# Mutations in a nanobody directed at an Arenibacter heavy-metal-associated domain-containing protein

The site on this Arenibacter heavy-metal-associated domain-containing protein poses a problem of mixed chemistry. Aromatic and aliphatic side chains on its β-strands lie among carboxylates and arginines, so a binder has to cover nonpolar surface while accommodating charges of both signs.

Target sequence: MWAVAKIQHLKTDADRLKIIRNLNRILDIRVVDVDVLEGKLFFRYKNSFAFEQAKRELYRIGYPMITYTRSGEPNESTDQSYWT

Starting nanobody (VHH, 125 residues): QVQLQESGGGLVQPGGSLRLSCAASGFTISDYTMGWFRQAPGKEREFVAASLGEIPYTNYADSVKGRFTISTDNAKNTVYLQMNSLNSGDTAVYYCAALRRIGVNRYSAENYDYWGQGTQVTVSS

A model of the two together, with the target as the first chain:
Amino acid sequence: MWAVAKIQHLKTDADRLKIIRNLNRILDIRVVDVDVLEGKLFFRYKNSFAFEQAKRELYRIGYPMITYTRSGEPNESTDQSYWT
Amino acid sequence: QVQLQESGGGLVQPGGSLRLSCAASGFTISDYTMGWFRQAPGKEREFVAASLGEIPYTNYADSVKGRFTISTDNAKNTVYLQMNSLNSGDTAVYYCAALRRIGVNRYSAENYDYWGQGTQVTVSS
């Protein structure tokens, strides 16, 4: 399964490296790319539990998901639970 | 042995269209980020478009967005660049490239592992 997520505060190479380091610690997550120019994270995950772990970790380290698109979803999903 | 072979370049009038092809051998394009770059005389090689391969995601330089479309045919191991509404600013040698490494800047030509020889596109007024 794959995801593309717009990441808040992803502006610099230092932000990219921090995201990569922290997400590589999660079992069943594989970072494909981190795009500073578009502020996007590209990753694969084994199951929905791994996806939720990635979302929580990004929130904890200060880089929350704003919107995302996943395998089998025709439209982007907005994660309002972290903002409201 | 890895090879990338571009084709489909040529002379076209402003507002015209061309479709570039890049046939790959020695690797599977779906395992790579496939990119198109271009180089005009006296300029550095610049990013045009990419397809991530592992994720169904494409992106474009702002100067070509809405006019150019990158696509792939995995059965033919071939990458395409459909170029519409061409203008004189699109005149360049177009290169196909492949990137394997994760976490590197796909907008920077220096990070790409394999390159074709290029195909000339000329938009004449």

All structures and outcomes here come from computation, not from measurement. Numbering is sequential along each chain and follows no antibody scheme.

In the starting model, the binder's CDR2 covers target Trp2, Val4, Val32 and Phe42, while its CDR3 reaches target Arg16 and the stretch from Val32 to Glu38. Each mutant is built from and compared with the running best, initially the starting design.

## E54L and R106Y

The E54L/R106Y mutant shows much poorer predicted binding. In the starting binder, Glu54 of CDR2 forms a salt bridge with target Arg30, and Arg106 of CDR3 pairs with target Asp33, Asp35 and Glu38. The mutant cannot be placed reliably. Lost charge pairing is a plausible cause, although the two mutations cannot be weighed separately.

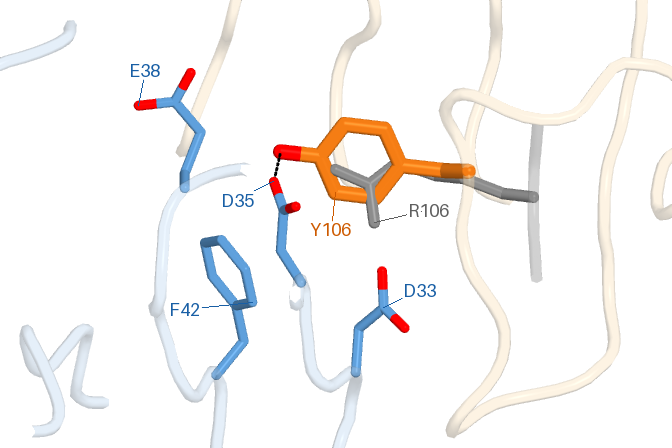
R106Y beside target Asp33, Asp35, Glu38 and Phe42, with the old side chain gray, the new one orange and target residues blue. Each close-up shows one of several predicted models, with close polar atoms joined by dashes; the discussion ignores those that don't recur across predictions.

## E54A and I55S

Relative to the running best, E54A with I55S is predicted to make a far poorer binder. Binder Ile55 lies against target Trp2, Val32, Phe42 and Phe43. No dependable pose emerges, but a small, polar serine would probably leave that patch poorly covered, while alanine removes the neighbouring salt bridge.

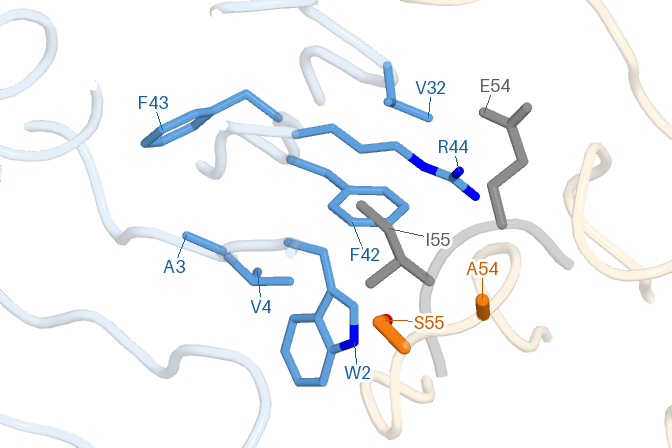
E54A and I55S near target Trp2, Val32, Phe42 and Arg44.

## I102L and Y107D

Together, I102L and Y107D in CDR3 are expected to lower affinity. Binder Ile102 touches target Val32, while binder Tyr107 hydrogen-bonds to target Asp35 and rests on Leu37. The new contacts are uncertain. Leucine keeps the hydrocarbon character of its position, whereas aspartate brings negative charge toward an acidic surface.

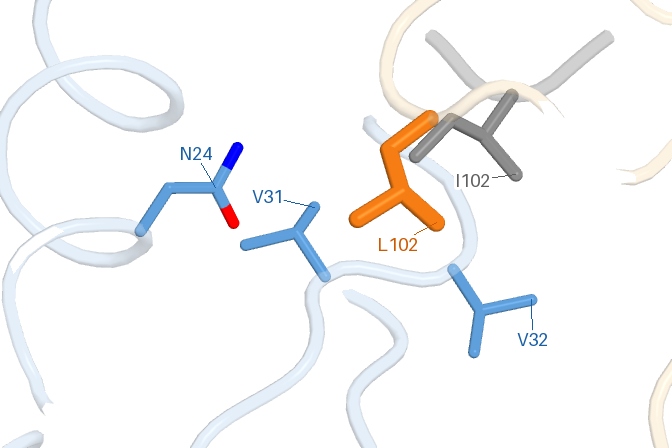
I102L beside target Asn24, Val31 and Val32.

## L52Y and Y57R

Benchmarked against the running best, the L52Y/Y57R mutant ranks far lower for predicted binding. Both original CDR2 residues contact target Phe42, and binder Tyr57 also hydrogen-bonds to target Glu38 and Lys40. Extra bulk and a positive charge near that lysine may both fit badly, but the pose is too uncertain to tell.

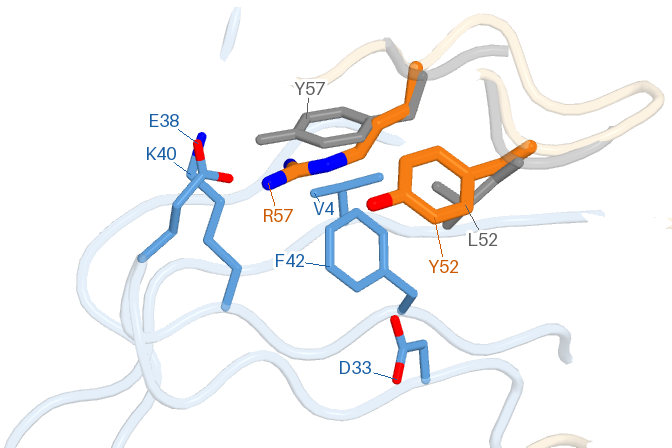
L52Y and Y57R, with the mutant overlaid on the earlier pose, near target Glu38, Lys40 and Phe42.

## Y57L

According to the structural model, Y57L alone greatly decreases binding. Binder Tyr57 lays its ring against target Val4, Lys40 and Phe42 in addition to making its hydrogen bonds. Leucine offers neither a flat ring nor a hydroxyl, and the mutant has no reliable pose. Hydrophobicity alone appears insufficient here.

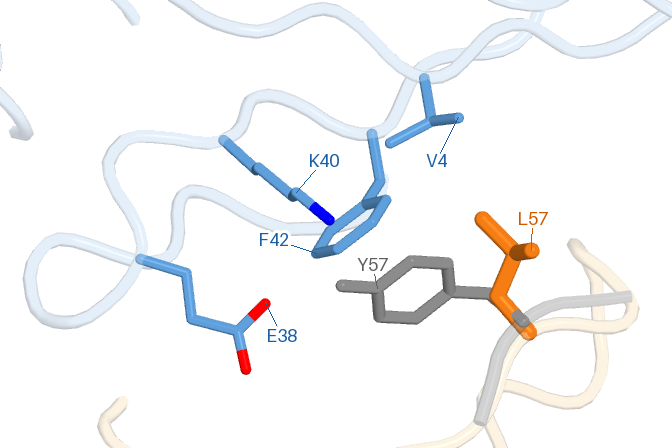
Y57L among target Val4, Glu38, Lys40 and Phe42.

## Y107D

The Y107D mutant shows poorer computed binding. Tested alone, this mutation removes the phenol that meets target Asp35 and Leu37. The new geometry is unresolved, but lost packing and repulsion from target Asp35 and Glu38 are reasonable explanations.

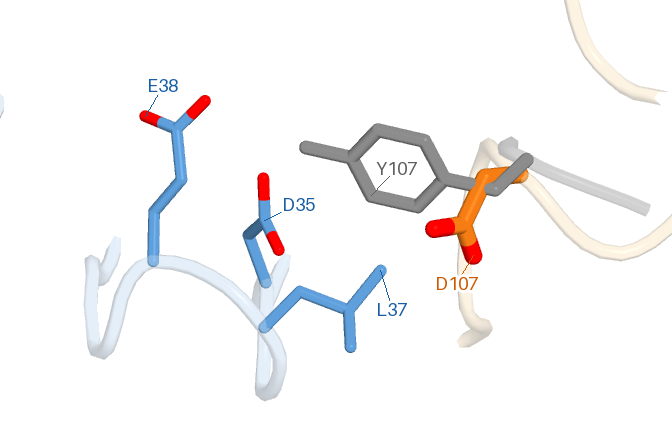
Y107D beside target Asp35, Leu37 and Glu38.

## Y57F and Y107D

Relative to the running best, Y57F with Y107D gives a far poorer predicted binder. Phenylalanine keeps the ring at binder position 57 but lacks the hydroxyl available to target Glu38 and Lys40. The drop exceeds that of Y107D alone, suggesting that the hydroxyl matters, although no trustworthy pose confirms this.

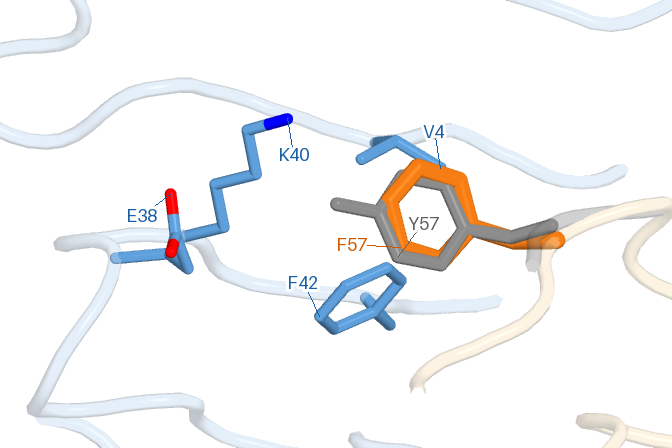
Y57F among target Val4, Glu38, Lys40 and Phe42.

## I102L and Y107P

I102L and Y107P in the binder are expected to lower affinity sharply. The original contacts are with target Val32, Asp35 and Leu37, and the new ones cannot be assigned. Proline fares worse than aspartate did alongside the same leucine, perhaps because it constrains the CDR3 backbone as well as removing the ring.

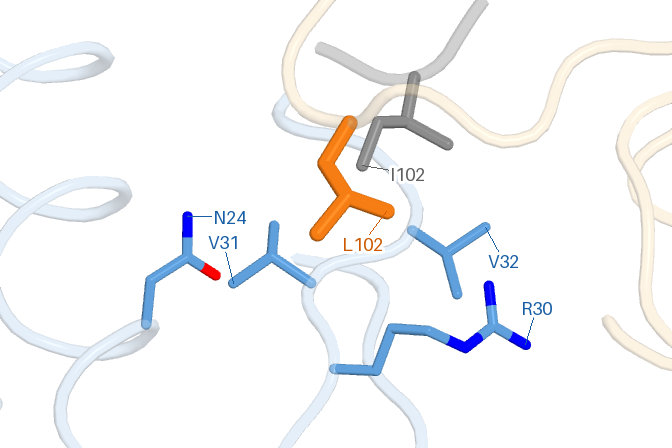
I102L near target Asn24, Arg30, Val31 and Val32.

## L52W and I102V

Benchmarked against the running best, the L52W/I102V mutant ranks much lower for modelled binding. Tryptophan may be too large for the space that binder Leu52 occupies beside target Phe42, and valine shortens the side chain facing target Val32. Without a credible pose, both explanations remain tentative.

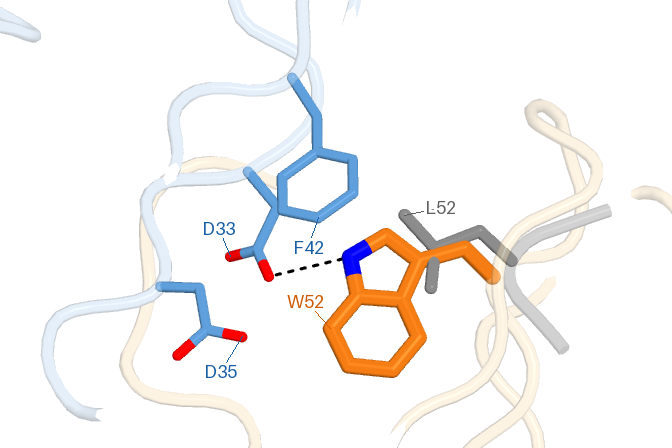
L52W beside target Asp33, Asp35 and Phe42.

## P56W and I102Y

According to the model, P56W with I102Y strongly decreases binding. Binder Pro56 sits against target Trp2, and binder Ile102 against target Val32. Large aromatic replacements could crowd either contact, and losing proline could loosen CDR2, but the mutant finds no well-defined placement.

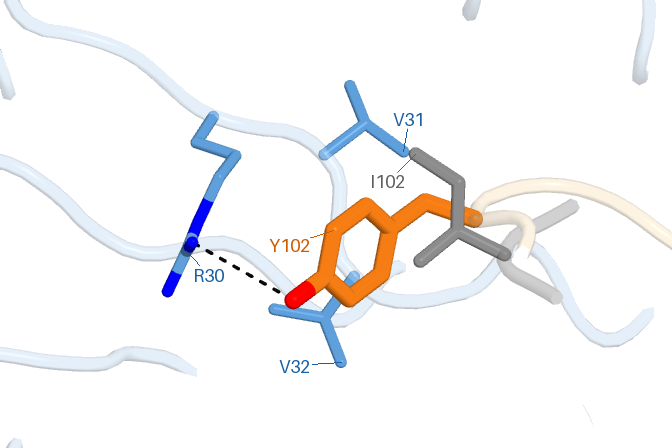
I102Y beside target Arg30, Val31 and Val32.

## P56R and I102V

The P56R/I102V mutant shows poorer predicted binding. A flexible, charged side chain replaces the proline on target Trp2, and less hydrocarbon is available to target Val32. The penalty is milder than with the aromatic pair, for reasons that the uncertain pose does not reveal.

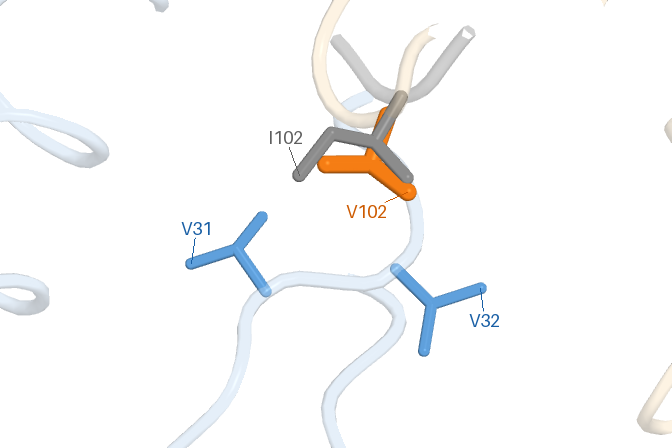
I102V beside target Val31 and Val32.

## E54V and P56L

Relative to the running best, E54V with P56L is predicted to make a much poorer binder. Valine cannot pair with target Arg30, and leucine lacks the rigid ring that meets target Trp2. Either loss could contribute, and no reliable complex is obtained. The starting design remains the running best.

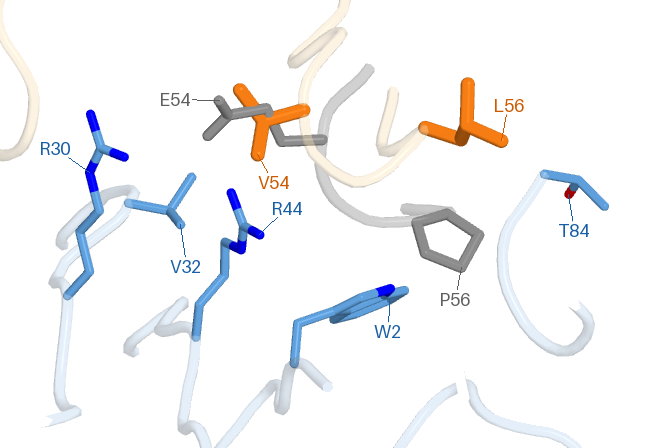
E54V and P56L near target Trp2, Arg30, Val32 and Arg44.

## I102L and V104Q

I102L and V104Q in CDR3 are expected to raise affinity, and both are carried forward. Whereas binder Ile102 packs against target Val32, Leu102 only grazes target Arg30, Val31 and Val32. Binder Gln104, like the valine before it, makes marginal contact with target Arg16 and Asp33. An amide may suit those charged neighbours, but the contacts do not explain the gain.

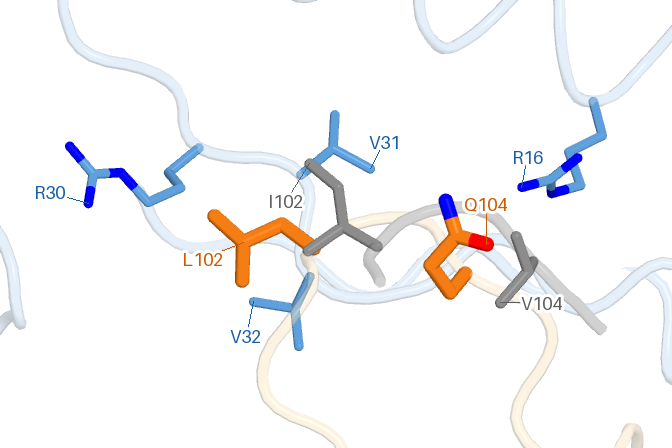
I102L and V104Q near target Arg16, Arg30, Val31 and Val32.

## L102D and Q104E

Benchmarked against the running best, the L102D/Q104E mutant ranks higher for predicted binding and replaces it. In place of leucine's glancing contacts, binder Asp102 settles against target Arg30 and Val31 and forms a salt bridge with the arginine. Binder Glu104 still only brushes target Arg16 and Asp33. Better charge complementarity may contribute, although neither mutation is tested alone.

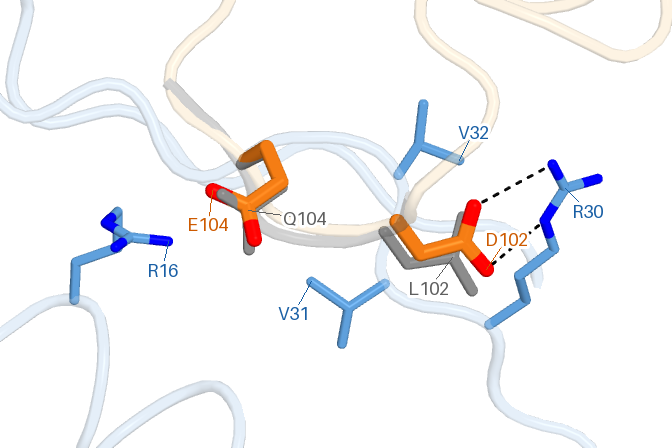
L102D and Q104E, with the earlier binder overlaid on the new pose, near target Arg16, Arg30, Val31 and Val32.

## Y107D in the Asp102/Glu104 background

According to the structural model, Y107D decreases binding in this background too, and it is not kept. Binder Asp107 makes no persistent contact, giving up tyrosine's hydrogen bond to target Asp35 and its packing with Leu37. Other contacts shift, including a new salt bridge between binder Asp31 and target Arg44, but apparently do not compensate.

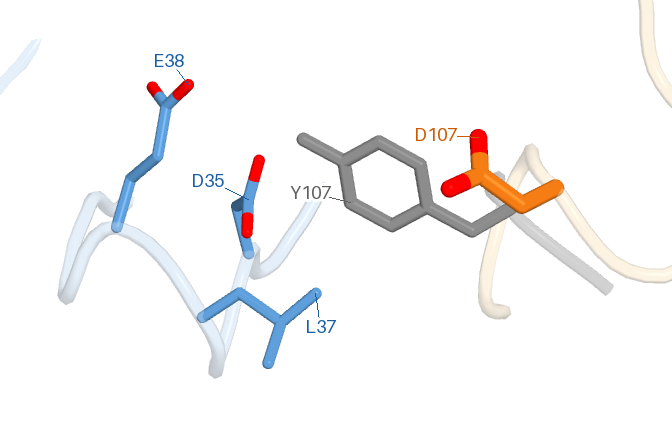
Y107D near target Asp35, Leu37 and Glu38.

## R101Q

The R101Q mutant shows better predicted binding and becomes the running best. Binder Arg101 in CDR3 has no stable partner on the target, whereas Gln101 makes a backbone hydrogen bond to target Arg30 and lies against Val32.

Binder Asp102 meanwhile loses its packing and salt bridge with target Arg30 and gains a main-chain hydrogen bond with target Val32. That salt bridge thus seems dispensable. A shorter, neutral residue at position 101 may let the loop lie closer along the target strand.

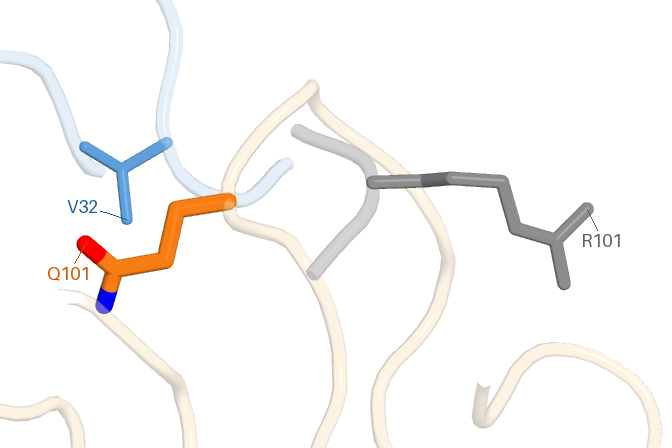
R101Q beside target Val32, with the earlier binder overlaid on the new pose.

## G103Y and Y107R

Relative to the running best, G103Y with Y107R makes a far poorer predicted binder, and the pair is discarded. Binder Tyr103 keeps glycine's backbone hydrogen bonds to target Arg16 and Val32 and adds contacts with target Ile20 and Val31. Binder Arg107 replaces tyrosine's hydrogen bond with salt bridges to target Asp35 and Glu38 and still touches Leu37.

These seemingly favorable contacts do not account for the result. Binder Asp102 does lose its main-chain bond to target Val32, which may indicate a distorted loop.

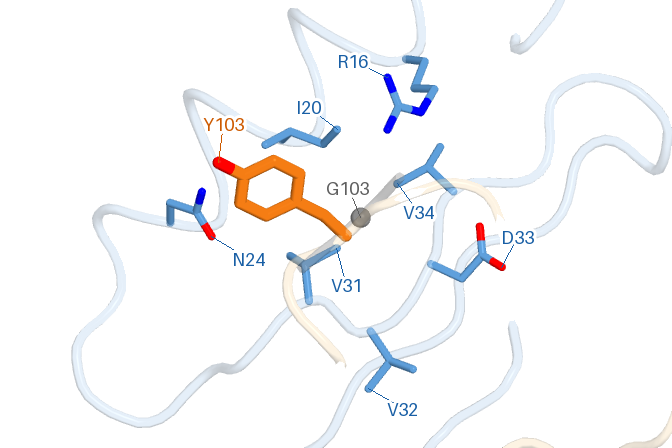
G103Y near target Arg16, Ile20, Val31 and Val32.

## L52M and E54A

L52M and E54A in CDR2 are expected to lower affinity greatly, and neither is retained. Binder Met52 keeps leucine's contact with target Phe42 and also reaches Asp33. Binder Glu54, which in the running best pairs with target Arg44, gives way to an alanine that touches target Val32 and Arg44 and makes a backbone hydrogen bond to the latter. The lost salt bridge is a plausible cause, though methionine may share responsibility.

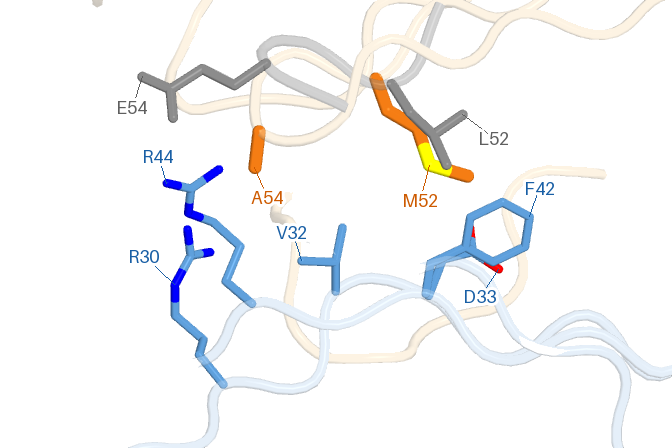
L52M and E54A near target Arg30, Val32, Asp33, Phe42 and Arg44.

## The final design and the preferences of the site

The best design overall is the one produced by R101Q. It differs from the start by R101Q, I102D and V104E, ranks far above it for predicted binding, and has a confidently modelled interface.

Final sequence: QVQLQESGGGLVQPGGSLRLSCAASGFTISDYTMGWFRQAPGKEREFVAASLGEIPYTNYADSVKGRFTISTDNAKNTVYLQMNSLNSGDTAVYYCAALRQDGENRYSAENYDYWGQGTQVTVSS

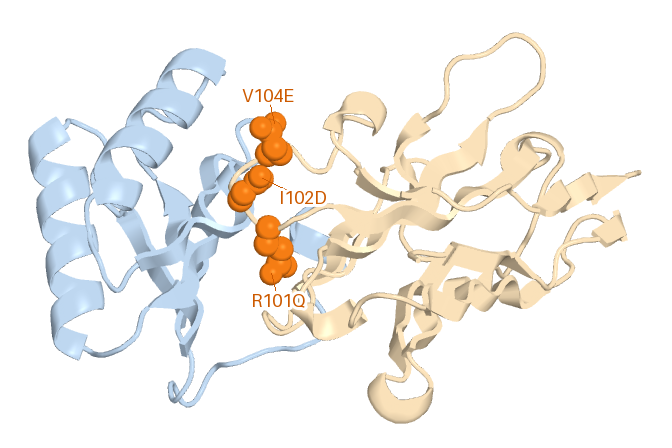
The whole final complex, with the target pale blue, the binder pale orange and the side chains from R101Q, I102D and V104E as orange spheres.

In the binder's CDR2, the predictions favor compact nonpolar residues, Leu52, Ile55 and Pro56, over the patch formed by target Trp2, Val32 and Phe42. They favor tyrosine at binder position 57, apparently for both ring and hydroxyl, and glutamate at 54 within reach of a target arginine. Within this loop, only position 57 is tested by a single mutation.

In the binder's CDR3, they favor Gln101, Asp102 and Gly103, which make backbone hydrogen bonds with target Arg30, Val32 and Arg16. Acidic residues at binder positions 102 and 104 are favored as a pair. Binder Arg106 complements target Asp33, Asp35 and Glu38, and binder Tyr107 covers target Asp35 and Leu37.

The predictions disfavor leucine at binder position 57 and aspartate or proline at 107. They also disfavor the combinations that remove the charge at 54 or 106 or put large aromatics at 52, 56, 102 or 103, even where the model shows new contacts.